The target is a DUF1540 domain-containing protein from Clostridium.

Target sequence: MPQLSCCVDSCTHNKENCCCKNTIKVGGKKAEKPSSTCCESFHEQDGSFTNSIETPNAALDVKCDATNCIHNCNCSCAADSIDVSGVSACSCDQTQCSSFQER

Starting binder sequence: SMSPEKKREEVAELREQIARRKESLPRLIRRLKNVTALIQFVAQNAGNTAAGRLLLRQARQEQIRLKRRIIVTKEYLIAKRREIIEILQ

Co-folded model of the target and the binder:
Amino acid sequence: MPQLSCCVDSCTHNKENCCCKNTIKVGGKKAEKPSSTCCESFHEQDGSFTNSIETPNAALDVKCDATNCIHNCNCSCAADSIDVSGVSACSCDQTQCSSFQER
Amino acid sequence: SMSPEKKREEVAELREQIARRKESLPRLIRRLKNVTALIQFVAQNAGNTAAGRLLLRQARQEQIRLKRRIIVTKEYLIAKRREIIEILQ
């Protein structure tokens, strides 16, 4: 289970640059570079004015469709740590896995 | 050292990143106007109630987040355009 650092501060699941989900999915089936990946679990904060008592996870399950990535093992991420970027993203296609490395 | 073909490829990617991020600005600006109007309305009509104070706190936090997102988006675009200029030199 990789350690996750996520700077997507516009995501409802982001707390203190961590993710509050237990599992996320990274898209990018034919990705050849980091910008072709995305966090498909992204959900934009909508200002609904609810307080979530979600706890951030240091590590979580990362499912990943980017089979070209050196860290991908059977559609799961086997990296020790990963970074998800896309500060102030408004949609998942404005996010990416910055730790993607093509084999 | 970058070949001309690789330069064109990197510039094309940067332009795509710019286009995707630039589409966010009108929507963020509209949301900022809406939350600003909400703050004014609640402060004028319900600011003395417990529910109104809670709503104001949440709406002001959202306003701050939207202002930051707009600034960060504009800075991102400037930085990416600068990268293109450096590649094409």

Every structure and outcome here reflects how a computer model sees the interface, and none comes from an experiment.

## Mutant 1: R31H

R31H, in the binder's first helix, is disfavored by the calculation. In the starting design, R31 forms a salt bridge with target E44 and a hydrogen bond to the backbone of Q45. Histidine is shorter and mostly uncharged, so it probably cannot replace these links. The mutant has no reliably predicted placement on the target, and arginine stays.

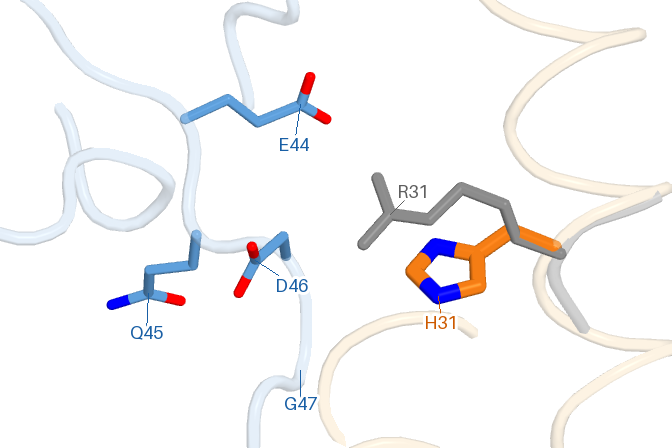
R31H overlaid on the earlier design's pose near target E44, Q45, D46 and G47, with the old side chain gray, the new one orange and target residues blue. These views use one predicted model apiece and draw its polar contacts as dashes; a bond that most other predictions lack is treated as absent in the text.

## Mutant 2: R31Y

The calculation disfavors R31Y. Tyrosine can donate a hydrogen bond, but it has no positive charge to pair with target E44, which may be what this position needs. The model again cannot place the binder with confidence, and the starting design remains the best design so far.

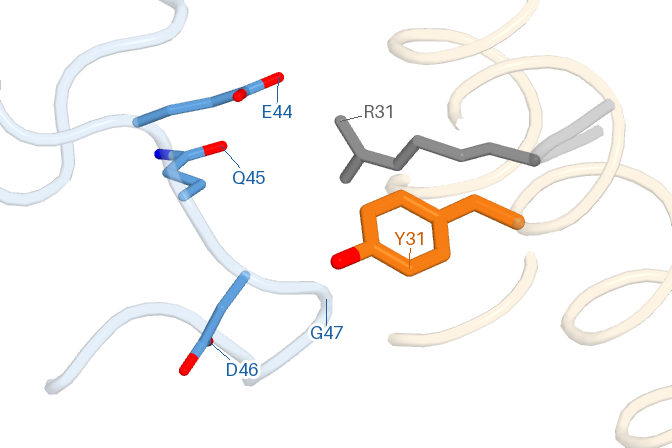
R31Y beside target E44, Q45, D46 and G47.

## Mutant 3: S24Q

S24Q, also in the first helix, makes little difference to the calculation. Glutamine keeps serine's contact with target C90 and adds a hydrogen bond to Q94. Binder R20 gains a salt bridge with target D93, and binder R69 a hydrogen bond to S88. However, R20 loses its backbone hydrogen bond to Q94, and binder R27 and L28 lose contact with C90. The gains and losses seem to cancel, and the edit is not kept.

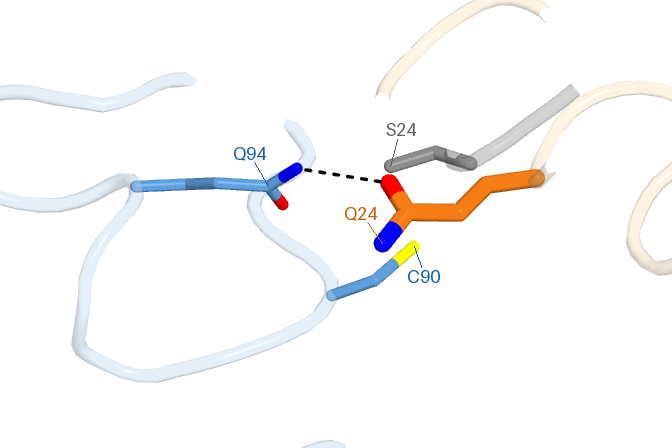
S24Q with target C90 and Q94.

## Mutant 4: R21Y

R21Y, in the first helix, is strongly favored by the calculation. Arginine hydrogen-bonds to the backbone of target V87 and rests against Q94. Tyrosine does both and also hydrogen-bonds to the Q94 backbone. Elsewhere, binder E62 meets target G47, and binder R69 bonds to the backbone of S88. A rigid ring tipped with a hydroxyl may fit here better than a flexible, charged chain. This mutant becomes the best design so far.

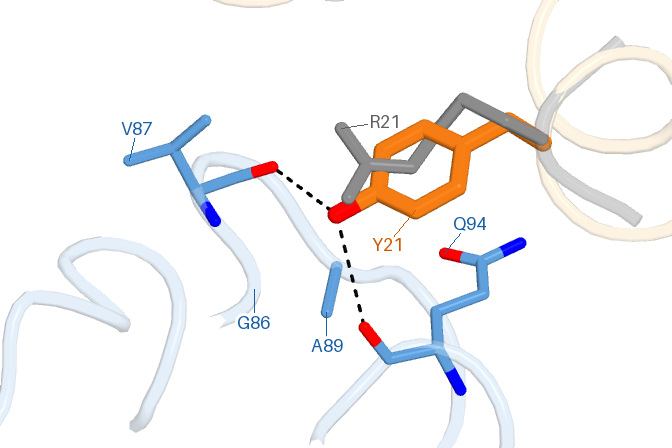
R21Y among target G86, V87, A89 and Q94.

## Mutant 5: Y76H

Y76H, in the binder's second helix, is heavily disfavored. Y76 has no persistent contact with the target at this stage, yet with histidine the predicted arrangement of the complex becomes uncertain. The contacts do not explain this result. Tyrosine is retained.

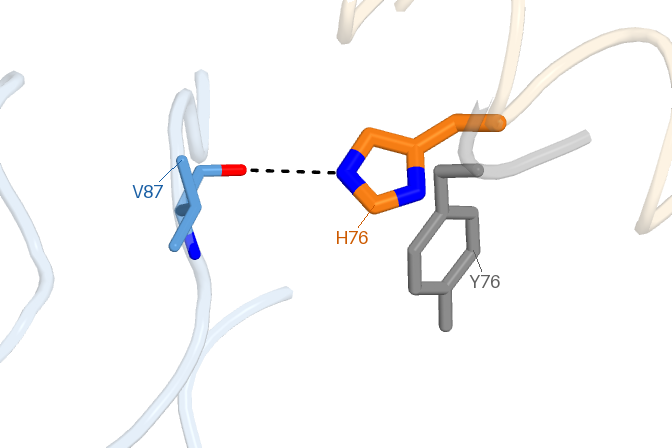
Y76H near target V87.

## Mutant 6: Q58M

The calculation is indifferent to Q58M, in the second helix. Glutamine and methionine both lie against target F49, perhaps because their unbranched chains offer the ring a similar surface. Binder R69 adds hydrogen bonding to target S88, while binder E62 loses contact with G47. The edit is not carried forward.

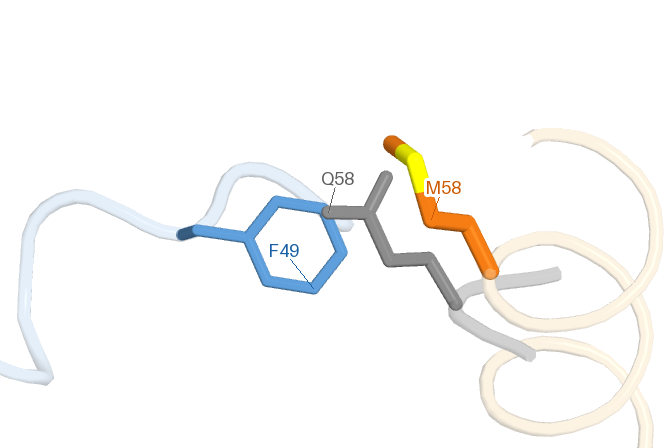
Q58M beside target F49.

## Mutant 7: S24N

The calculation favors S24N by a wide margin. In the tyrosine-bearing design, S24 already touches target C90 and hydrogen-bonds to Q94, and asparagine does the same. The new contacts appear on the second helix, where binder R69 and T73 hydrogen-bond to target S88 and binder Y76 settles against V87. A short amide may seat the helices better than serine does. The longer glutamine brought no benefit, although it was tested before R21Y. The design with R21Y and S24N is now the best design so far.

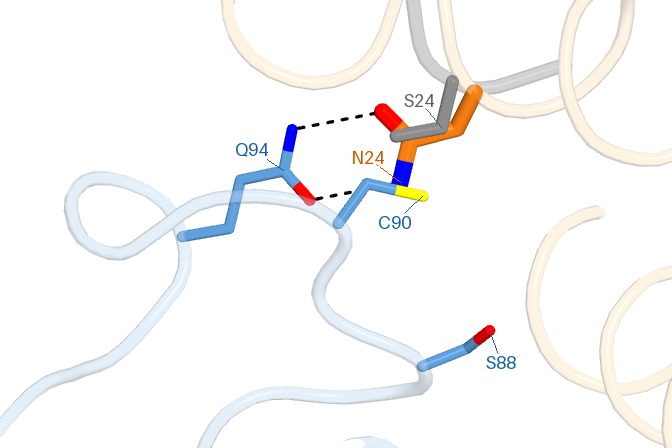
S24N with target S88, C90 and Q94.

## Mutant 8: R31I

R31I is disfavored. Arginine's salt bridge with target E44 and its hydrogen bond to the Q45 backbone both disappear, and isoleucine makes no lasting contact in their place. A short hydrocarbon side chain appears to offer little to this acidic loop, so the edit is dropped.

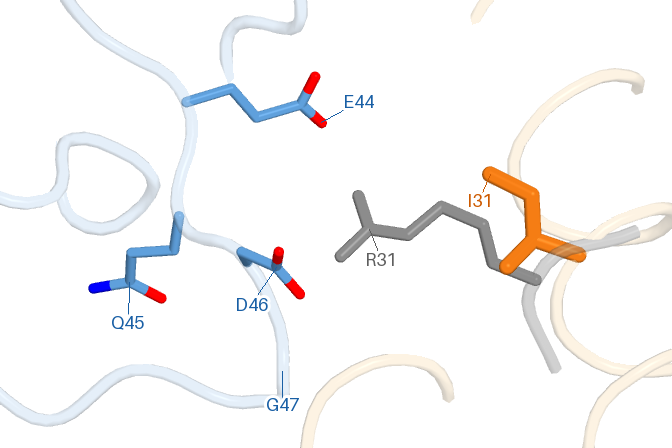
R31I near target E44, Q45, D46 and G47.

## Mutant 9: Q58L

With Q58L, the design is less favored by the calculation. Leucine lies against target F49 just as glutamine does, so the contacts give no clear reason. Since methionine was tolerated, albeit before S24N, leucine's branched shape is a more plausible cause than its nonpolar character. Q58 stays.

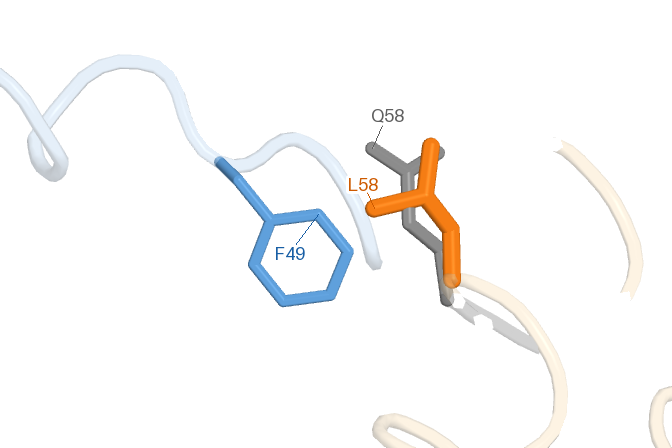
Q58L beside target F49.

## Mutant 10: Y76T

Y76T is strongly disfavored by the calculation. Y76 now rests against target V87, a contact that the smaller threonine does not maintain. Binder Y21 also loses both its packing and its hydrogen bond to V87, and binder R20 loses a hydrogen bond to the backbone of target S35. Binder E62 gains a contact with target F49. Taken with Y76H, this suggests that the large tyrosine ring supports the surrounding interface as well as touching the target. It is kept.

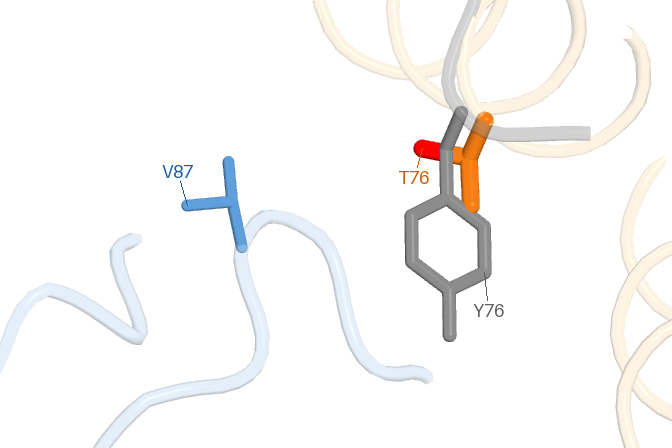
Y76T near target V87.

## Mutant 11: R31L

The calculation weighs heavily against R31L. Like isoleucine, leucine gives up the links to target E44 and Q45 and finds no stable partner. Binder Y76 also loses contact with target V87, which may explain why the penalty is larger than for isoleucine. The best design so far is unchanged.

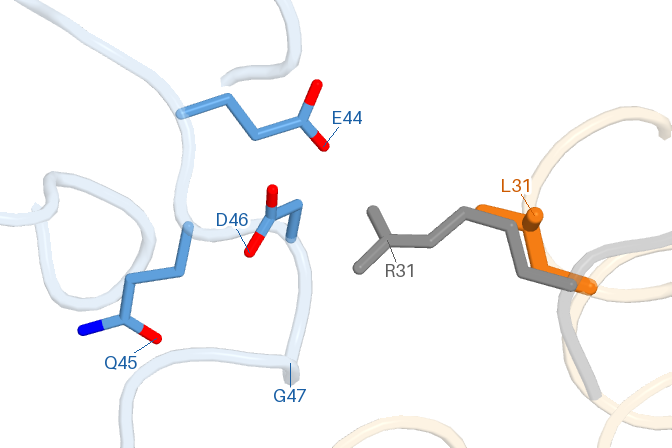
R31L near target E44, Q45, D46 and G47.

## Mutant 12: Y21H

Y21H is sharply disfavored. In the best design so far, Y21 lies against target V87 and Q94 and hydrogen-bonds to the V87 backbone. Histidine keeps only the Q94 contact, and binder T73 loses its hydrogen bond to target S88. The smaller ring probably cannot span the distance between V87 and Q94. Tyrosine remains.

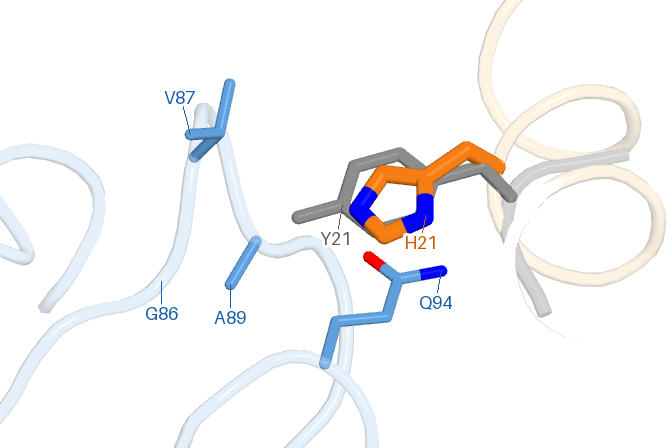
Y21H among target G86, V87, A89 and Q94.

## Mutant 13: Y21W

Y21W is disfavored by a large margin. Tryptophan preserves the hydrogen bond to the backbone of target V87 and the contact with Q94, but it leans on G86 instead of V87. Binder Y76 also comes away from V87, and binder R20 loses its bond to the backbone of target S35. The bulkier ring seems to disturb neighboring contacts, which suggests that an aromatic hydrogen-bond donor must also have the appropriate shape. The edit is discarded.

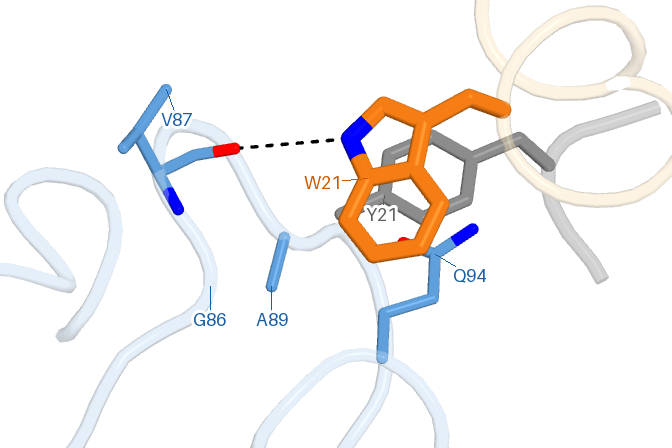
Y21W among target G86, V87, A89 and Q94.

## Mutant 14: R31K

R31K leaves the calculation's assessment essentially unchanged. Lysine keeps the salt bridge with target E44 but lacks arginine's hydrogen bond to the Q45 backbone. Because histidine, tyrosine, isoleucine and leucine all fare worse, a positive charge on a long side chain appears to be the main requirement, and the backbone bond seems dispensable. With nothing gained, R31 stays.

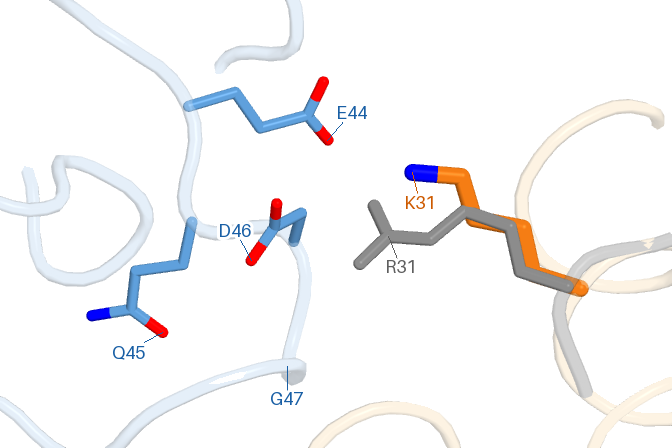
R31K beside target E44, Q45, D46 and G47.

## Mutant 15: Y21I

The calculation disfavors Y21I. Isoleucine loses tyrosine's contacts with target V87 and Q94, touching D93 instead, and the binder shifts position. Binder K6 and R20 form salt bridges with target E32 and D93, respectively, and binder R69 bonds to the backbone of target Q45. Meanwhile, binder E13 loses its salt bridge with target K33, and both E13 and R20 lose their hydrogen bonds to target S35. The new contacts apparently do not make up for the old ones, and the edit is not adopted.

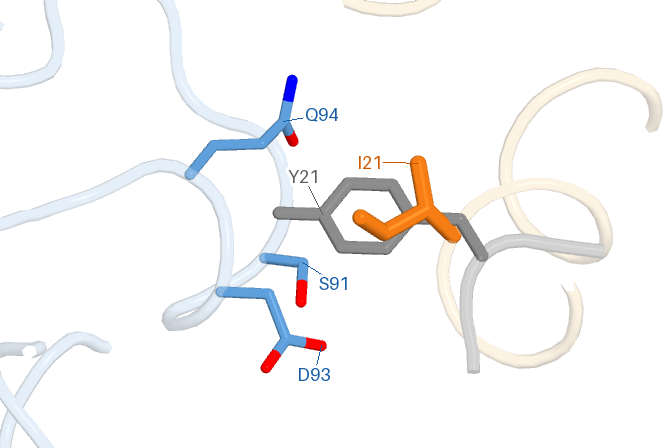
Y21I with target S91, D93 and Q94, showing the old binder superimposed on the new pose.

## Mutant 16: A59G

A59G, in the second helix, is neither favored nor disfavored. Alanine only grazes target F49, and glycine, which has no side chain, makes no consistent contact. The methyl group therefore seems to contribute little to the interface. Alanine is left in place.

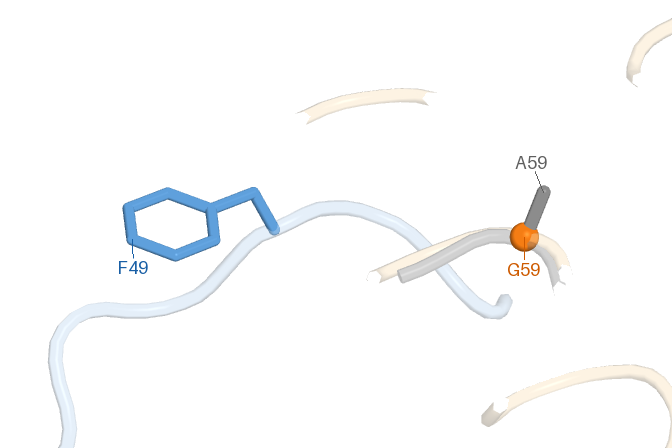
A59G near target F49.

## Mutant 17: L55M

For L55M, also in the second helix, the result is about even. Leucine sits against target F49, whereas the more flexible methionine does not hold a contact with the target. That this loss costs so little suggests a minor role for the leucine contact. The edit is not kept.

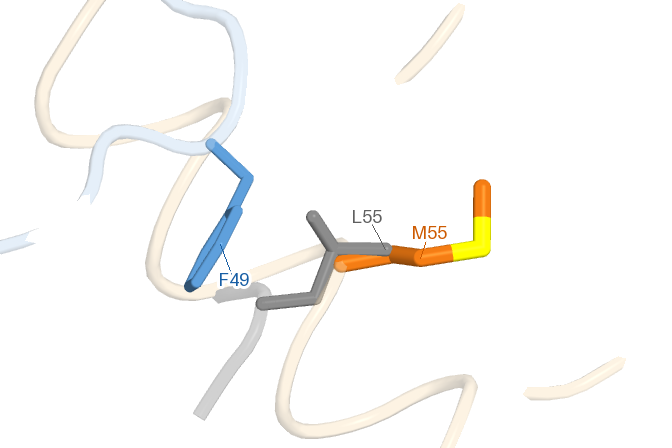
L55M near target F49.

## Mutant 18: R69Q

R69Q is strongly disfavored. From the second helix, R69 forms a salt bridge with target E44, hydrogen-bonds to the S88 side chain and to the backbones of S88 and A89, and lies along S88. Glutamine retains only the packing against S88. Being shorter and neutral, it probably cannot tie these separate target loops together as arginine's guanidinium group does. Arginine is retained.

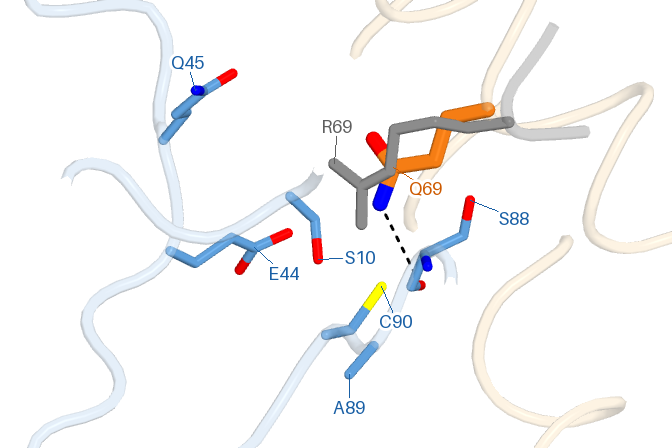
R69Q with target S10, E44, Q45, S88, A89 and C90.

## The final design

The best design overall is mutant 7, which carries R21Y and S24N. The calculation favors it far above the starting design and predicts its interface with confidence.

Final binder sequence: SMSPEKKREEVAELREQIARYKENLPRLIRRLKNVTALIQFVAQNAGNTAAGRLLLRQARQEQIRLKRRIIVTKEYLIAKRREIIEILQ

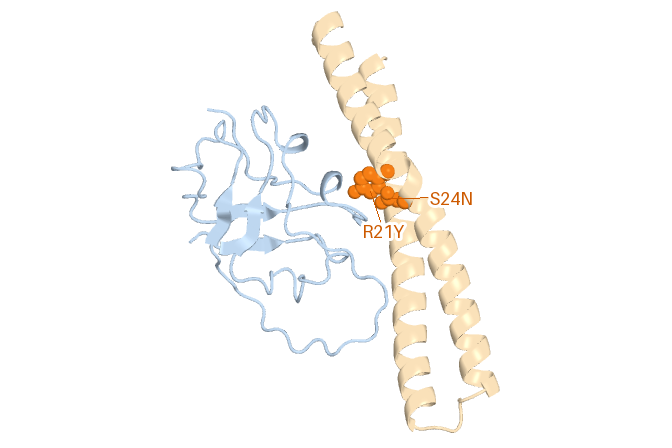
The final complex, with the target pale blue, the binder pale orange and the side chains that differ from the start as orange spheres.

## What the predictions favor

The predictions favor a close fit around the target loop from V87 to C90 and the nearby Q94. Binder position 21 does best with tyrosine, which packs against V87 and Q94 while hydrogen-bonding to the V87 backbone. Arginine, histidine, tryptophan and isoleucine all do less well there. Position 24 prefers asparagine, a short polar residue, against C90 and Q94. Position 76 prefers tyrosine beside V87, and shrinking it to histidine or threonine is costly.

Target E44 calls for long, positively charged side chains. Binder position 31 accepts arginine or lysine, while the aromatic and aliphatic replacements tried are best avoided. Position 69 favors arginine over glutamine, probably because it links E44 to S88 and A89. Binder R27 also pairs with E44, and binder E13 and R20 reach toward target K33, S35 and D93, but these positions are untested.

The patch at target F49 is more forgiving. Methionine at binder position 55 or 58 and glycine at 59 change little, though leucine at 58 is disfavored. Above all, the predictions favor keeping the charges that face E44, along with side chains sized to hold the contacts around V87 and S88 together.